A binder for the DUF1893 domain-containing protein from a Thermoprotei archaeon faces a chemically mixed surface. At the site considered here, helices and strands place leucine and phenylalanine side chains among lysine, arginine and glutamate. A nanobody must cover the nonpolar groups without burying charges or backbone polar groups that lack a partner.

Target sequence: MLKEDLKLAKRILNERKLSLVIVKNGTVLYESSASGIVDLVKAVISLKHKMWESSVADKVVGKAAALLLAYSKVKGVFAEVLSESGLRVLAENNIEFEFKKLVPVILDREKRTVCPFERLTLRVQSPEEAYRILRSLV

Starting nanobody (VHH): QVQLVESGGGLVQAEGSLRLSCLVSGDVSNLNNMGWYRQAPGKQREFVARIYPQDVTEYADSVRGRFTISKDNSKKTLYLQMGSLQPEDTAVYYCRLGVRGDYWGQGTQVTVSS

Predicted structure:
């Protein structure tokens, strides 16, 4: 079940050029082509406990996204780009994950500086605290 | 069901070497998100080494350069090669698997004599 849902999420992400796909029990619960973490925050707010044990394919996973995924108790994650801090959050929360590329930090694409949402969660350790901070911005 | 069984511990002289093994049984297709922890008498359990998907590794500062974590998916076995052992490495060493839960082995004793 987990591997099948994650495979489906990965395939949809790639084939439809999306940035976020959430699958549970063979059903697509959410998909988005918008960049950034805002759509993940909206998905978490909208889906609530439906996120539990889901499989998520995401184009970019940093610490902020990883904390939200941990808050949502997802079973598996695929990231095209995963930051080192994101990797540690997923592992510490016992979430199975795969990635295409591992990077030290998530940068602002145009400015080559650390992503604003990564800065906001730099010192946050709790998934619950990350959710409170991030949901206040949408 | 998943079980982790450590082996390879024992008594060794300072500067010696040991290789610990952790045999994984049950419905596990790969050995991702695994690690080694240790607990010395009177101390808290501490992180030693971790291996992530796609062979990304991390080590505690106290063991970096002396210990090497590795895995063999075909044998379902996680390894810890320990070199340049010192008395402060004396501890019970535990294998951990962090996939859809938190699985721990029973531990294997490593004793390093001066």
């Amino acid at each position: 079940m987990l591997k099948e849902d994650l495979k489906l999420a990965k395939r949809i992400l790639n084939e439809r050029k999306l940035s976020l796909v959430i699958v549970k029990n063979g059903t697509v619960l959410y998909e988005s082509s918008a960049s950034g973490i805002v759509d993940l925050v909206k998905a978490v707010i909208s889906l609530k406990h439906k996120m539990w044990e889901s499989s998520v394919a995401d184009k970019v996973v940093g610490k902020a996204a990883a904390l939200l995924l941990a808050y949502s108790k997802v079973k598996g994650v695929f990231a095209e780009v995963l930051s080192e801090s994101g990797l540690r959050v997923l592992a510490e929360n016992n979430i199975e994950f795969e990635f295409k590329k591992l990077v030290p930090v998530i940068l602002d694409r145009e400015k080559r500086t650390v992503c604003p949402f990564e800065r906001l969660t730099l010192r946050v350790q709790s998934p619950e605290e990350a959710y409170r901070i991030l949901r206040s911005l949408v | 069901q998943v079980q982790l069984v450590e082996s390879g511990g024992g008594l060794v002289q300072a500067e010696g070497s040991l290789r610990l093994s952790c045999l994984v049984s049950g419905d596990v297709s790969n050995l991702n998100n695994m690690g080694w922890y240790r607990q010395a008498p009177g101390k808290q359990r501490e992180f030693v080494a971790r291996i992530y998907p796609q062979d990304v590794t991390e080590y505690a500062d106290s063991v970096r350069g002396r210990f090497t974590i590795s895995k063999d998916n075909s044998k379902k076995t996680l390894y810890l090669q320990m070199g340049s052992l010192q008395p402060e490495d004396t501890a019970v060493y535990y294998c951990r698997l962090g996939v859809r839960g938190d699985y721990w082995g029973q531990g294997t004793q490593v004793t390093v004599s001066s």

All structures and binding effects described here are computed, not measured. Residues are numbered sequentially along each chain, without an antibody numbering scheme. Every substitution is in the nanobody, and each variant is compared with the parent sequence, the best design up to that point.

## Variant 1: Glu58Ile

Glu58Ile exchanges a CDR2 carboxylate for a branched hydrocarbon. The starting design has no reliable pose, so Glu58 has no assignable partner. The variant ranks lower and is discarded. It too lacks a dependable pose, leaving no contacts to explain the decline.

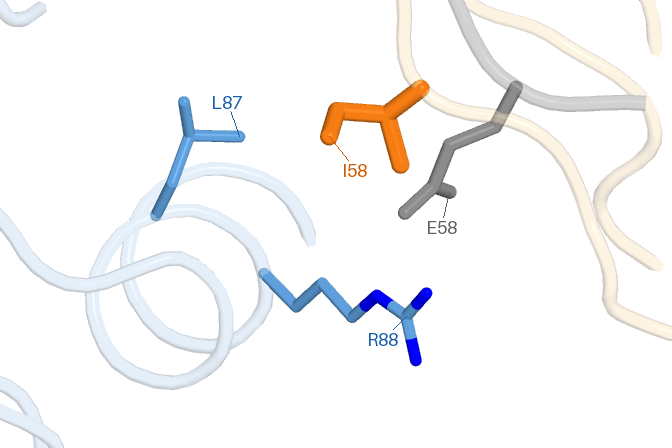
Glu58Ile near target Leu87 and Arg88, with the old side chain gray, the new one orange and target residues blue. The close-ups each come from a single predicted structure, whose polar contacts are dashed; the text follows the consensus of the predictions, so the two can differ.

## Variant 2: Glu58Tyr and Gly101Asn

Glu58Tyr is paired with Gly101Asn in CDR3, both at positions without established contacts. The pair underperforms in silico and is dropped. The pose remains uncertain, and the two effects cannot be separated.

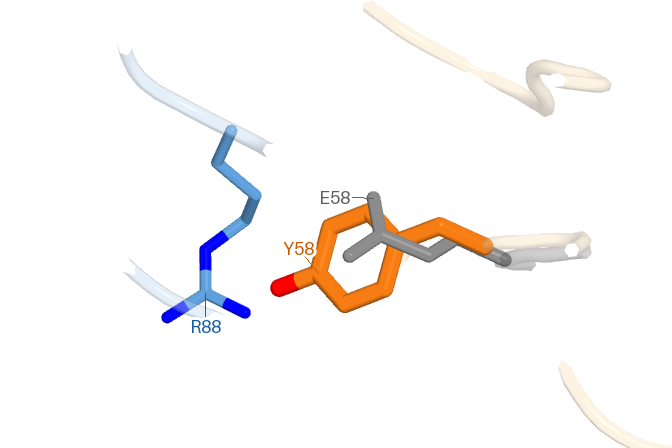
Glu58Tyr near target Arg88.

## Variant 3: Pro53Ser

Pro53Ser replaces a rigid CDR2 residue, also without a known partner. By the model, this variant is more likely to bind, and it becomes the parent sequence. A credible pose emerges, with Ser53 against target Phe99. Removing the proline ring may let the loop settle onto the target strand.

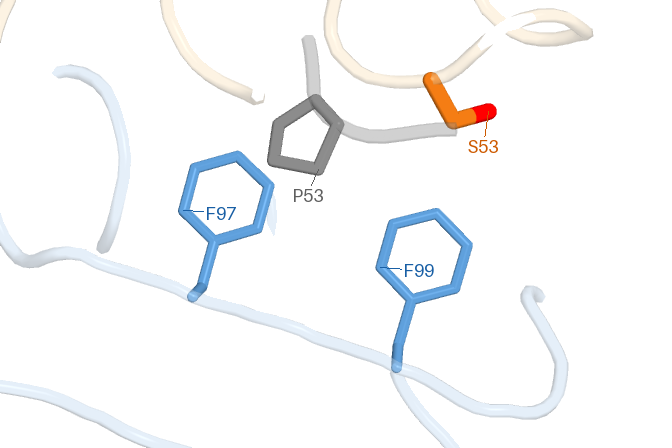
Pro53Ser near target Phe97 and Phe99.

## Variant 4: Gly101Arg

Gly101Arg adds a long cationic side chain where the glycine backbone hydrogen-bonds to target Asn94. The substitution is predicted to be beneficial and is kept. Yet Arg101 only grazes Asn94, and binder Arg100 loses its salt bridge to target Glu96, so the contacts do not account for the gain.

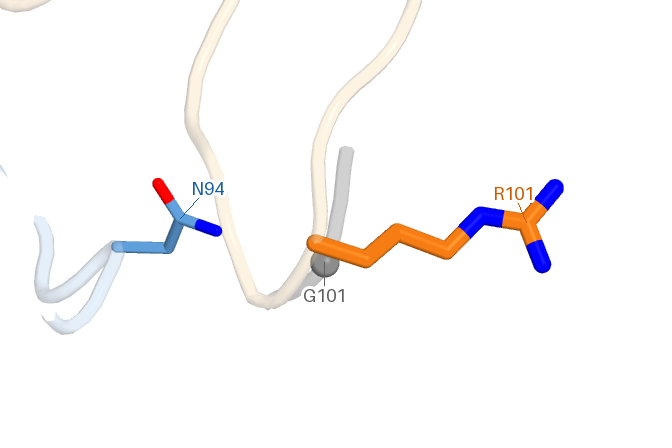
Gly101Arg near target Asn94.

## Variant 5: Ser29Val and Ser53Val

Ser29Val removes a CDR1 hydrogen bond to target Glu96, while Ser53Val alters a residue now in only faint contact with target Phe99. The variant ranks far lower and is rejected. No reliable pose survives. The lost hydroxyl at 29 or added branching at 53 could be responsible.

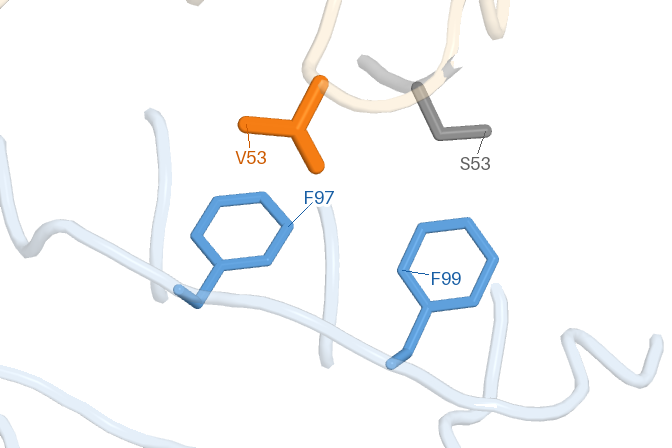
Ser53Val near target Phe97 and Phe99.

## Variant 6: Met34Ala

Met34Ala shortens a CDR1 residue that has no persistent target contact. The result outperforms the parent sequence in silico and replaces it. Ala34 also stays clear of the target, but target Glu96 gains a hydrogen bond from the binder's Ser29 backbone and recovers its salt bridge with binder Arg100. The effect is probably indirect, through loop positioning.

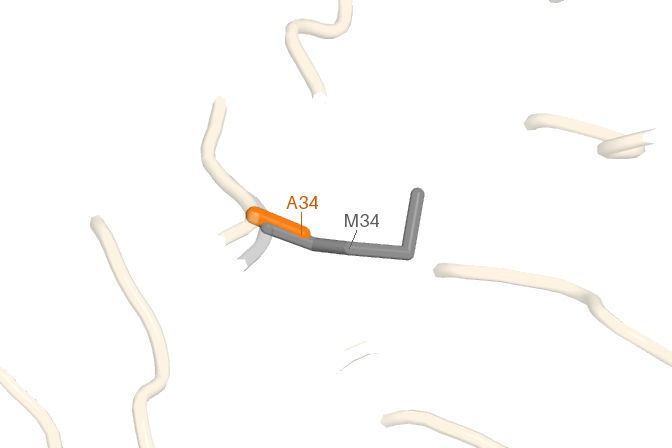
Met34Ala, with no target residue close enough to draw.

## Variant 7: Arg100Gly

Arg100Gly deletes a CDR3 side chain that pairs with target Glu96 but lies near the like charge of target Lys75. Its backbone bonds to that of target Asn94. The change is predicted to be about neutral, and Arg100 stays. Glycine preserves the backbone bond, and losing the attraction may be offset by relieving the repulsion.

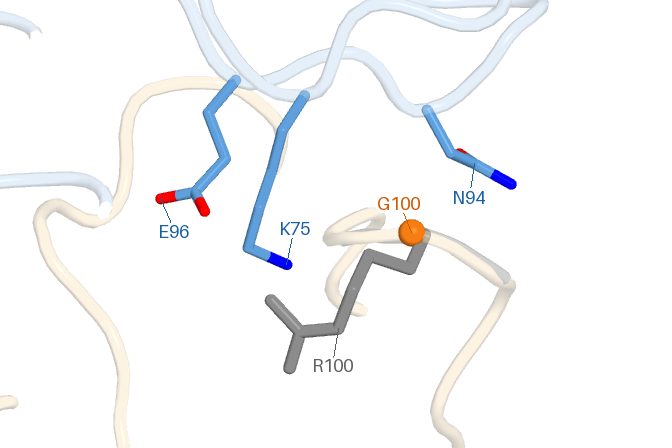
Arg100Gly near target Lys75, Asn94 and Glu96.

## Variant 8: Ser53Asn

Ser53Asn enlarges the residue resting on target Phe99. The variant is expected to be a much weaker binder and is set aside. Asn53 bonds to the backbone of target Phe97, and binder Gln54 engages target Phe99, but binder residues 29, 30 and 33 lose contacts with target Glu96 and Phe97. CDR2 appears to gain its hold at the expense of CDR1.

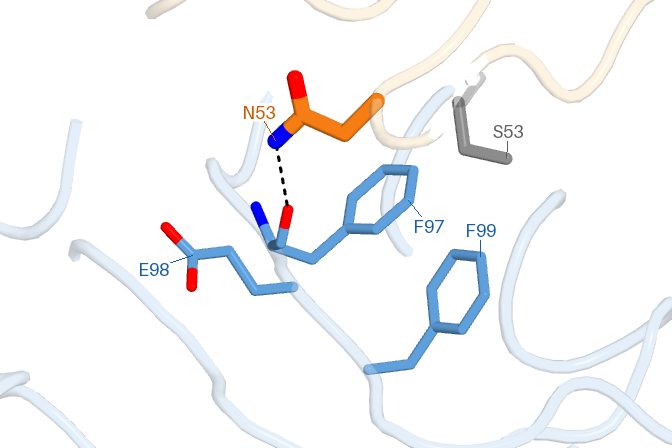
Ser53Asn near target Phe97, Glu98 and Phe99.

## Variant 9: Asn33Thr

Asn33Thr alters a CDR1 residue that hydrogen-bonds to the backbone of target Ala91 and lies against both Ala91 and Phe97. The model finds the variant far less likely to bind, so Asn33 remains. The pose becomes unreliable, perhaps because the shorter, branched threonine cannot reproduce the amide's bond.

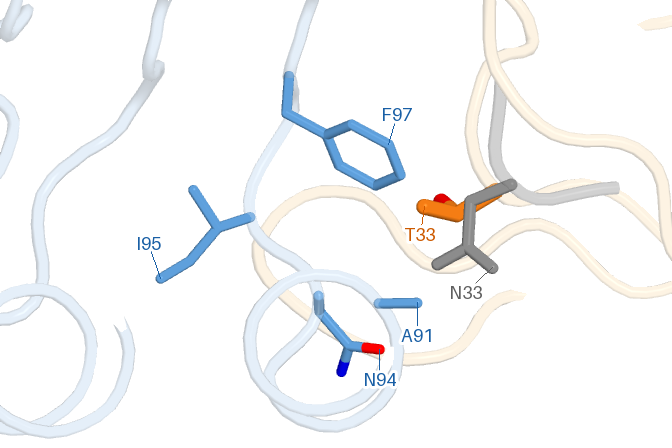
Asn33Thr near target Ala91, Asn94, Ile95 and Phe97.

## Variant 10: Val28Ala and Tyr52Lys

Val28Ala trims a CDR1 residue that brushes target Glu96, and Tyr52Lys replaces a CDR2 ring lying on target Leu87. Together they are predicted to be strongly deleterious, and neither is kept. No dependable pose remains. Tyr52 has more contact to lose, but this variant cannot apportion the effect.

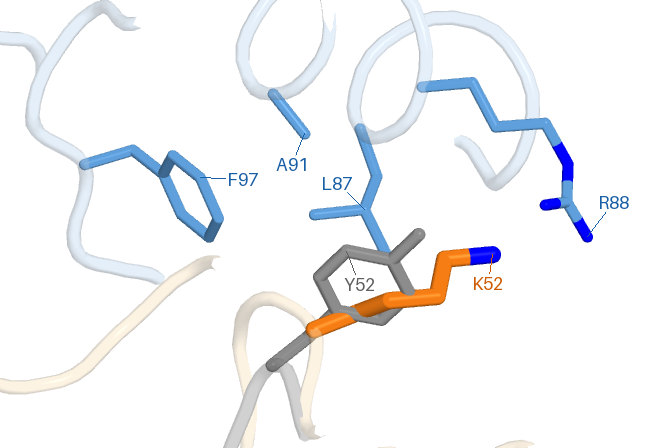
Tyr52Lys, laid onto the earlier design's pose, near target Leu87, Arg88, Ala91 and Phe97.

## Variant 11: Asn33Gln

Asn33Gln lengthens by one methylene the amide that contacts target Ala91 and Phe97. It ranks far below the parent sequence and is discarded. As with threonine, the pose is no longer secure, suggesting that this position needs both the chemistry and the exact reach of asparagine.

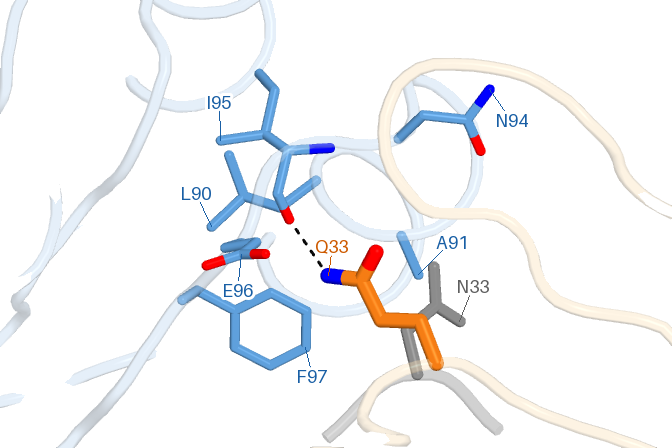
Asn33Gln near target Leu90, Ala91 and Asn94 to Phe97.

## Variant 12: Gly98Ser

Gly98Ser adds a small side chain where CDR3 just meets target Asn94. The variant underperforms badly in silico, and glycine stays. Ser98 hydrogen-bonds to Asn94, while binder Arg96 loses its own bond to that residue. This exchange hardly explains so large a decline; the loop may need glycine's compactness or backbone freedom.

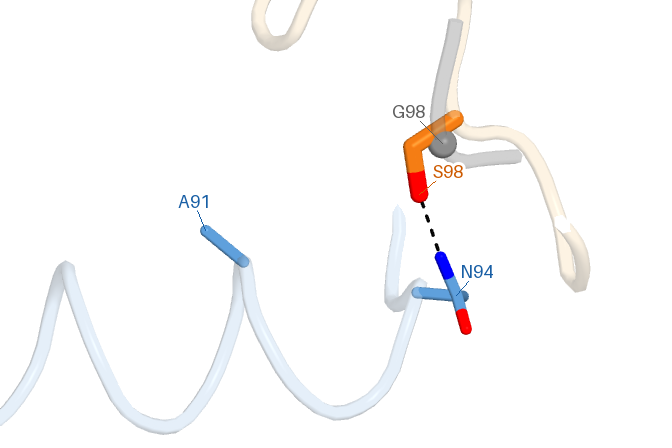
Gly98Ser near target Ala91 and Asn94.

## Variant 13: Asp27Glu

Asp27Glu extends a CDR1 carboxylate in marginal contact with target Lys75. The ranking is essentially unchanged, and the parent sequence stands. Glu27 finds no lasting partner, implying that the original contact contributes little in this background.

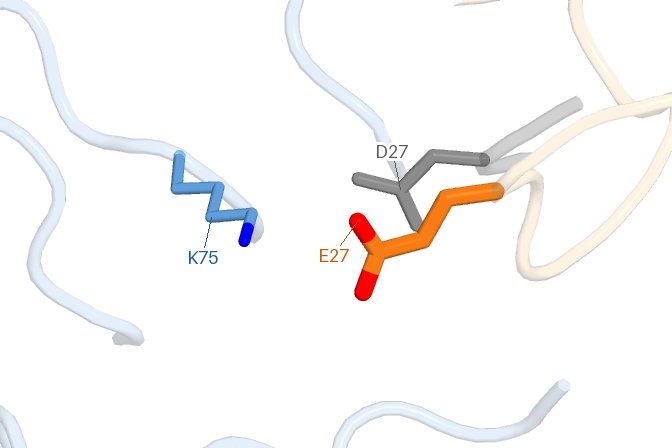
Asp27Glu near target Lys75.

## Variant 14: Ser29Tyr and Asp102Thr

Ser29Tyr replaces a residue bonded to target Glu96 through backbone and side chain, and Asp102Thr neutralizes a CDR3 residue that skims target Asn94. This variant is expected to be a stronger binder and becomes the parent sequence.

Tyr29 keeps the backbone bond, packs against target Leu2, Lys3, Leu6 and Glu98, and hydrogen-bonds to Glu98. Thr102 remains peripheral. Elsewhere, binder Val56 meets target Phe99, and binder Arg96 releases target Asn94. A ring spanning helix and strand is the likelier source of the gain, although neither substitution is tested alone.

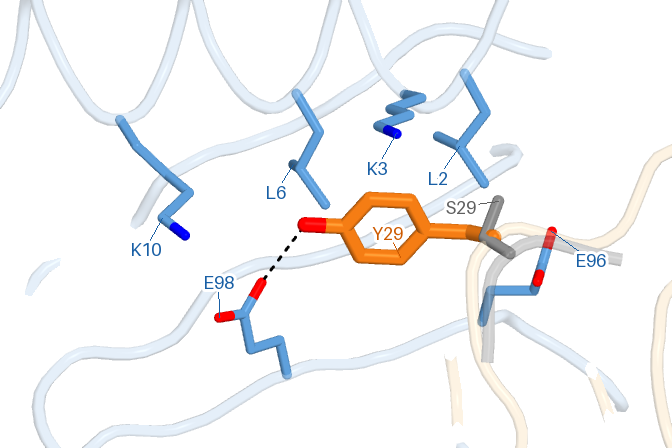
Ser29Tyr near target Leu2, Lys3, Leu6, Lys10, Glu96 and Glu98.

## Variant 15: Asn32Asp

Asn32Asp puts a charge on a CDR1 residue that rests on target Phe97 and bonds to its backbone. The substitution is predicted to be highly deleterious and is rejected. Asp32 disengages, binder Tyr29 loses its hold on target Leu6 and Glu96, and binder Asp27 loses a salt bridge to target Lys75. New CDR2 contacts do not compensate. Aspartate cannot donate a hydrogen bond as the amide can, and nearby target Glu98 may repel it.

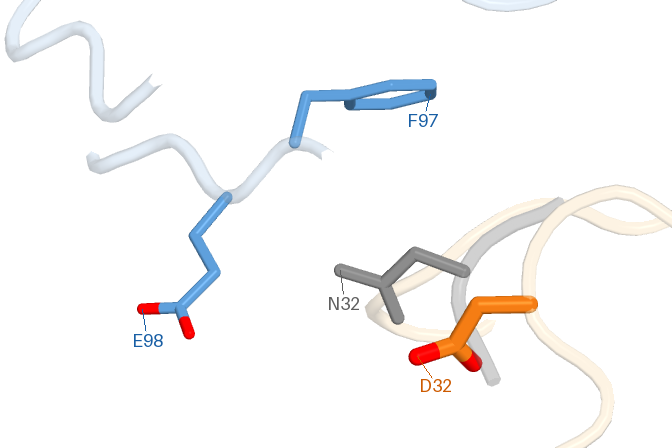
Asn32Asp near target Phe97 and Glu98.

## Variant 16: Tyr52Lys

Tyr52Lys is now made alone, removing a ring that covers target Leu87 and Phe97 and hydrogen-bonds to target Arg88. By the model, binding becomes much less likely, and Tyr52 is retained. No trustworthy pose is found. Lysine presumably covers the nonpolar patch poorly while bringing positive charge close to Arg88.

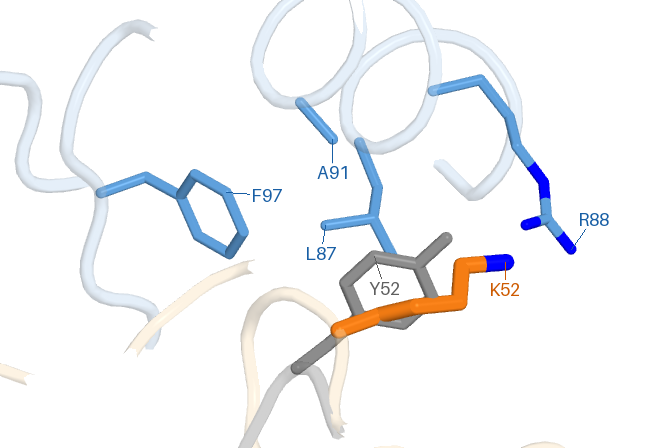
Tyr52Lys, laid onto the earlier design's pose, near target Leu87, Arg88, Ala91 and Phe97.

## Variant 17: Tyr29Asn and Thr102Arg

Tyr29Asn removes the ring spanning target Leu2, Lys3, Leu6 and Glu98, while Thr102Arg changes a residue at the fringe of target Asn94. The pair ranks lower and is not adopted. Asn29 contacts target Lys3 and Glu96 but misses both leucines and Glu98, and binder Val56 leaves target Phe99. Arg102 stays peripheral. Reduced packing at 29 is a plausible cause, though not an isolated one.

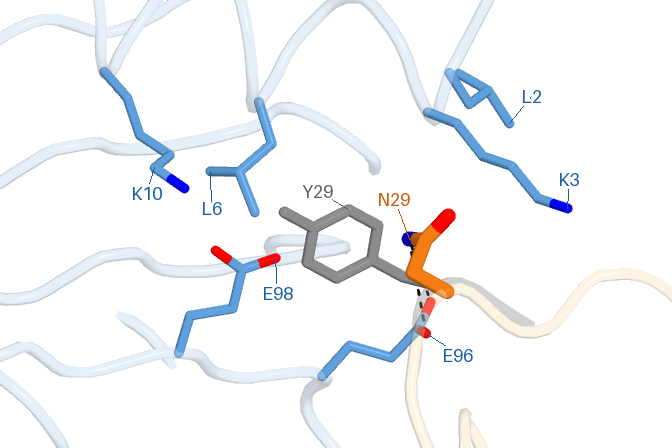
Tyr29Asn near target Leu2, Lys3, Leu6, Lys10, Glu96 and Glu98.

## Variant 18: Gly98Arg

Gly98Arg places a large side chain at the glycine that lightly touches target Asn94. A much weaker binder is predicted, and the parent sequence stands. Arg98 packs against and hydrogen-bonds to both Asn94 and the target's Glu92, the latter through its backbone, while binder Arg100 presses against target Lys75. As with serine, new bonds accompany a decline, suggesting that a side chain here disturbs CDR3.

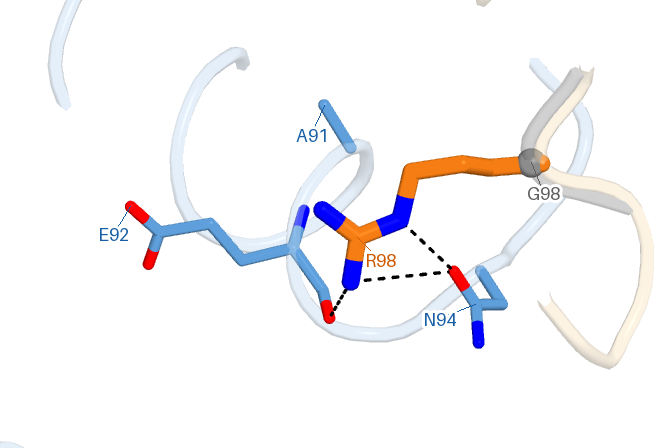
Gly98Arg near target Ala91, Glu92 and Asn94.

## What the target favors

The best design is variant 14, carrying Ser29Tyr, Met34Ala, Pro53Ser, Gly101Arg and Asp102Thr. It ranks far above the starting nanobody, and its interface is predicted with confidence.

Final sequence: QVQLVESGGGLVQAEGSLRLSCLVSGDVYNLNNAGWYRQAPGKQREFVARIYSQDVTEYADSVRGRFTISKDNSKKTLYLQMGSLQPEDTAVYYCRLGVRRTYWGQGTQVTVSS

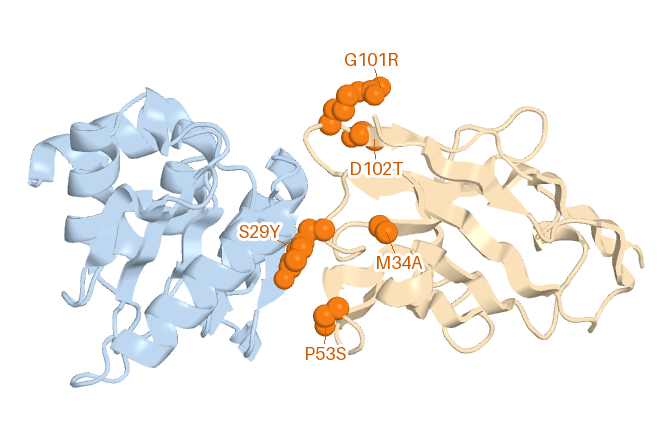
The final complex, with the target pale blue, the binder pale orange and side chains that differ from the start as orange spheres.

The predictions favor a binder that hydrogen-bonds along the target strand at Glu96 and Phe97 and covers the nonpolar surface on either side. CDR1 supplies those bonds through residues 29, 30 and 32, while its Asn33 reaches the backbone of target Ala91. Positions 32 and 33 favor asparagine over even close relatives. Tyrosine suits position 52, over target Leu87 and Phe97, and probably position 29, against target Leu2 and Leu6, with a polar partner available at each.

Small residues are preferred at binder positions 34 and 53, alanine and serine respectively, and glycine at 98. Binder Glu58 pairs with target Arg88 in the final model and is best retained. Arg101 is favored for reasons the contacts leave unclear, whereas the Arg100 side chain and the length of the acid at 27 matter little. The computed results argue against negative charge at 32, lysine at 52, and larger side chains at 53 or 98, even when they add hydrogen bonds.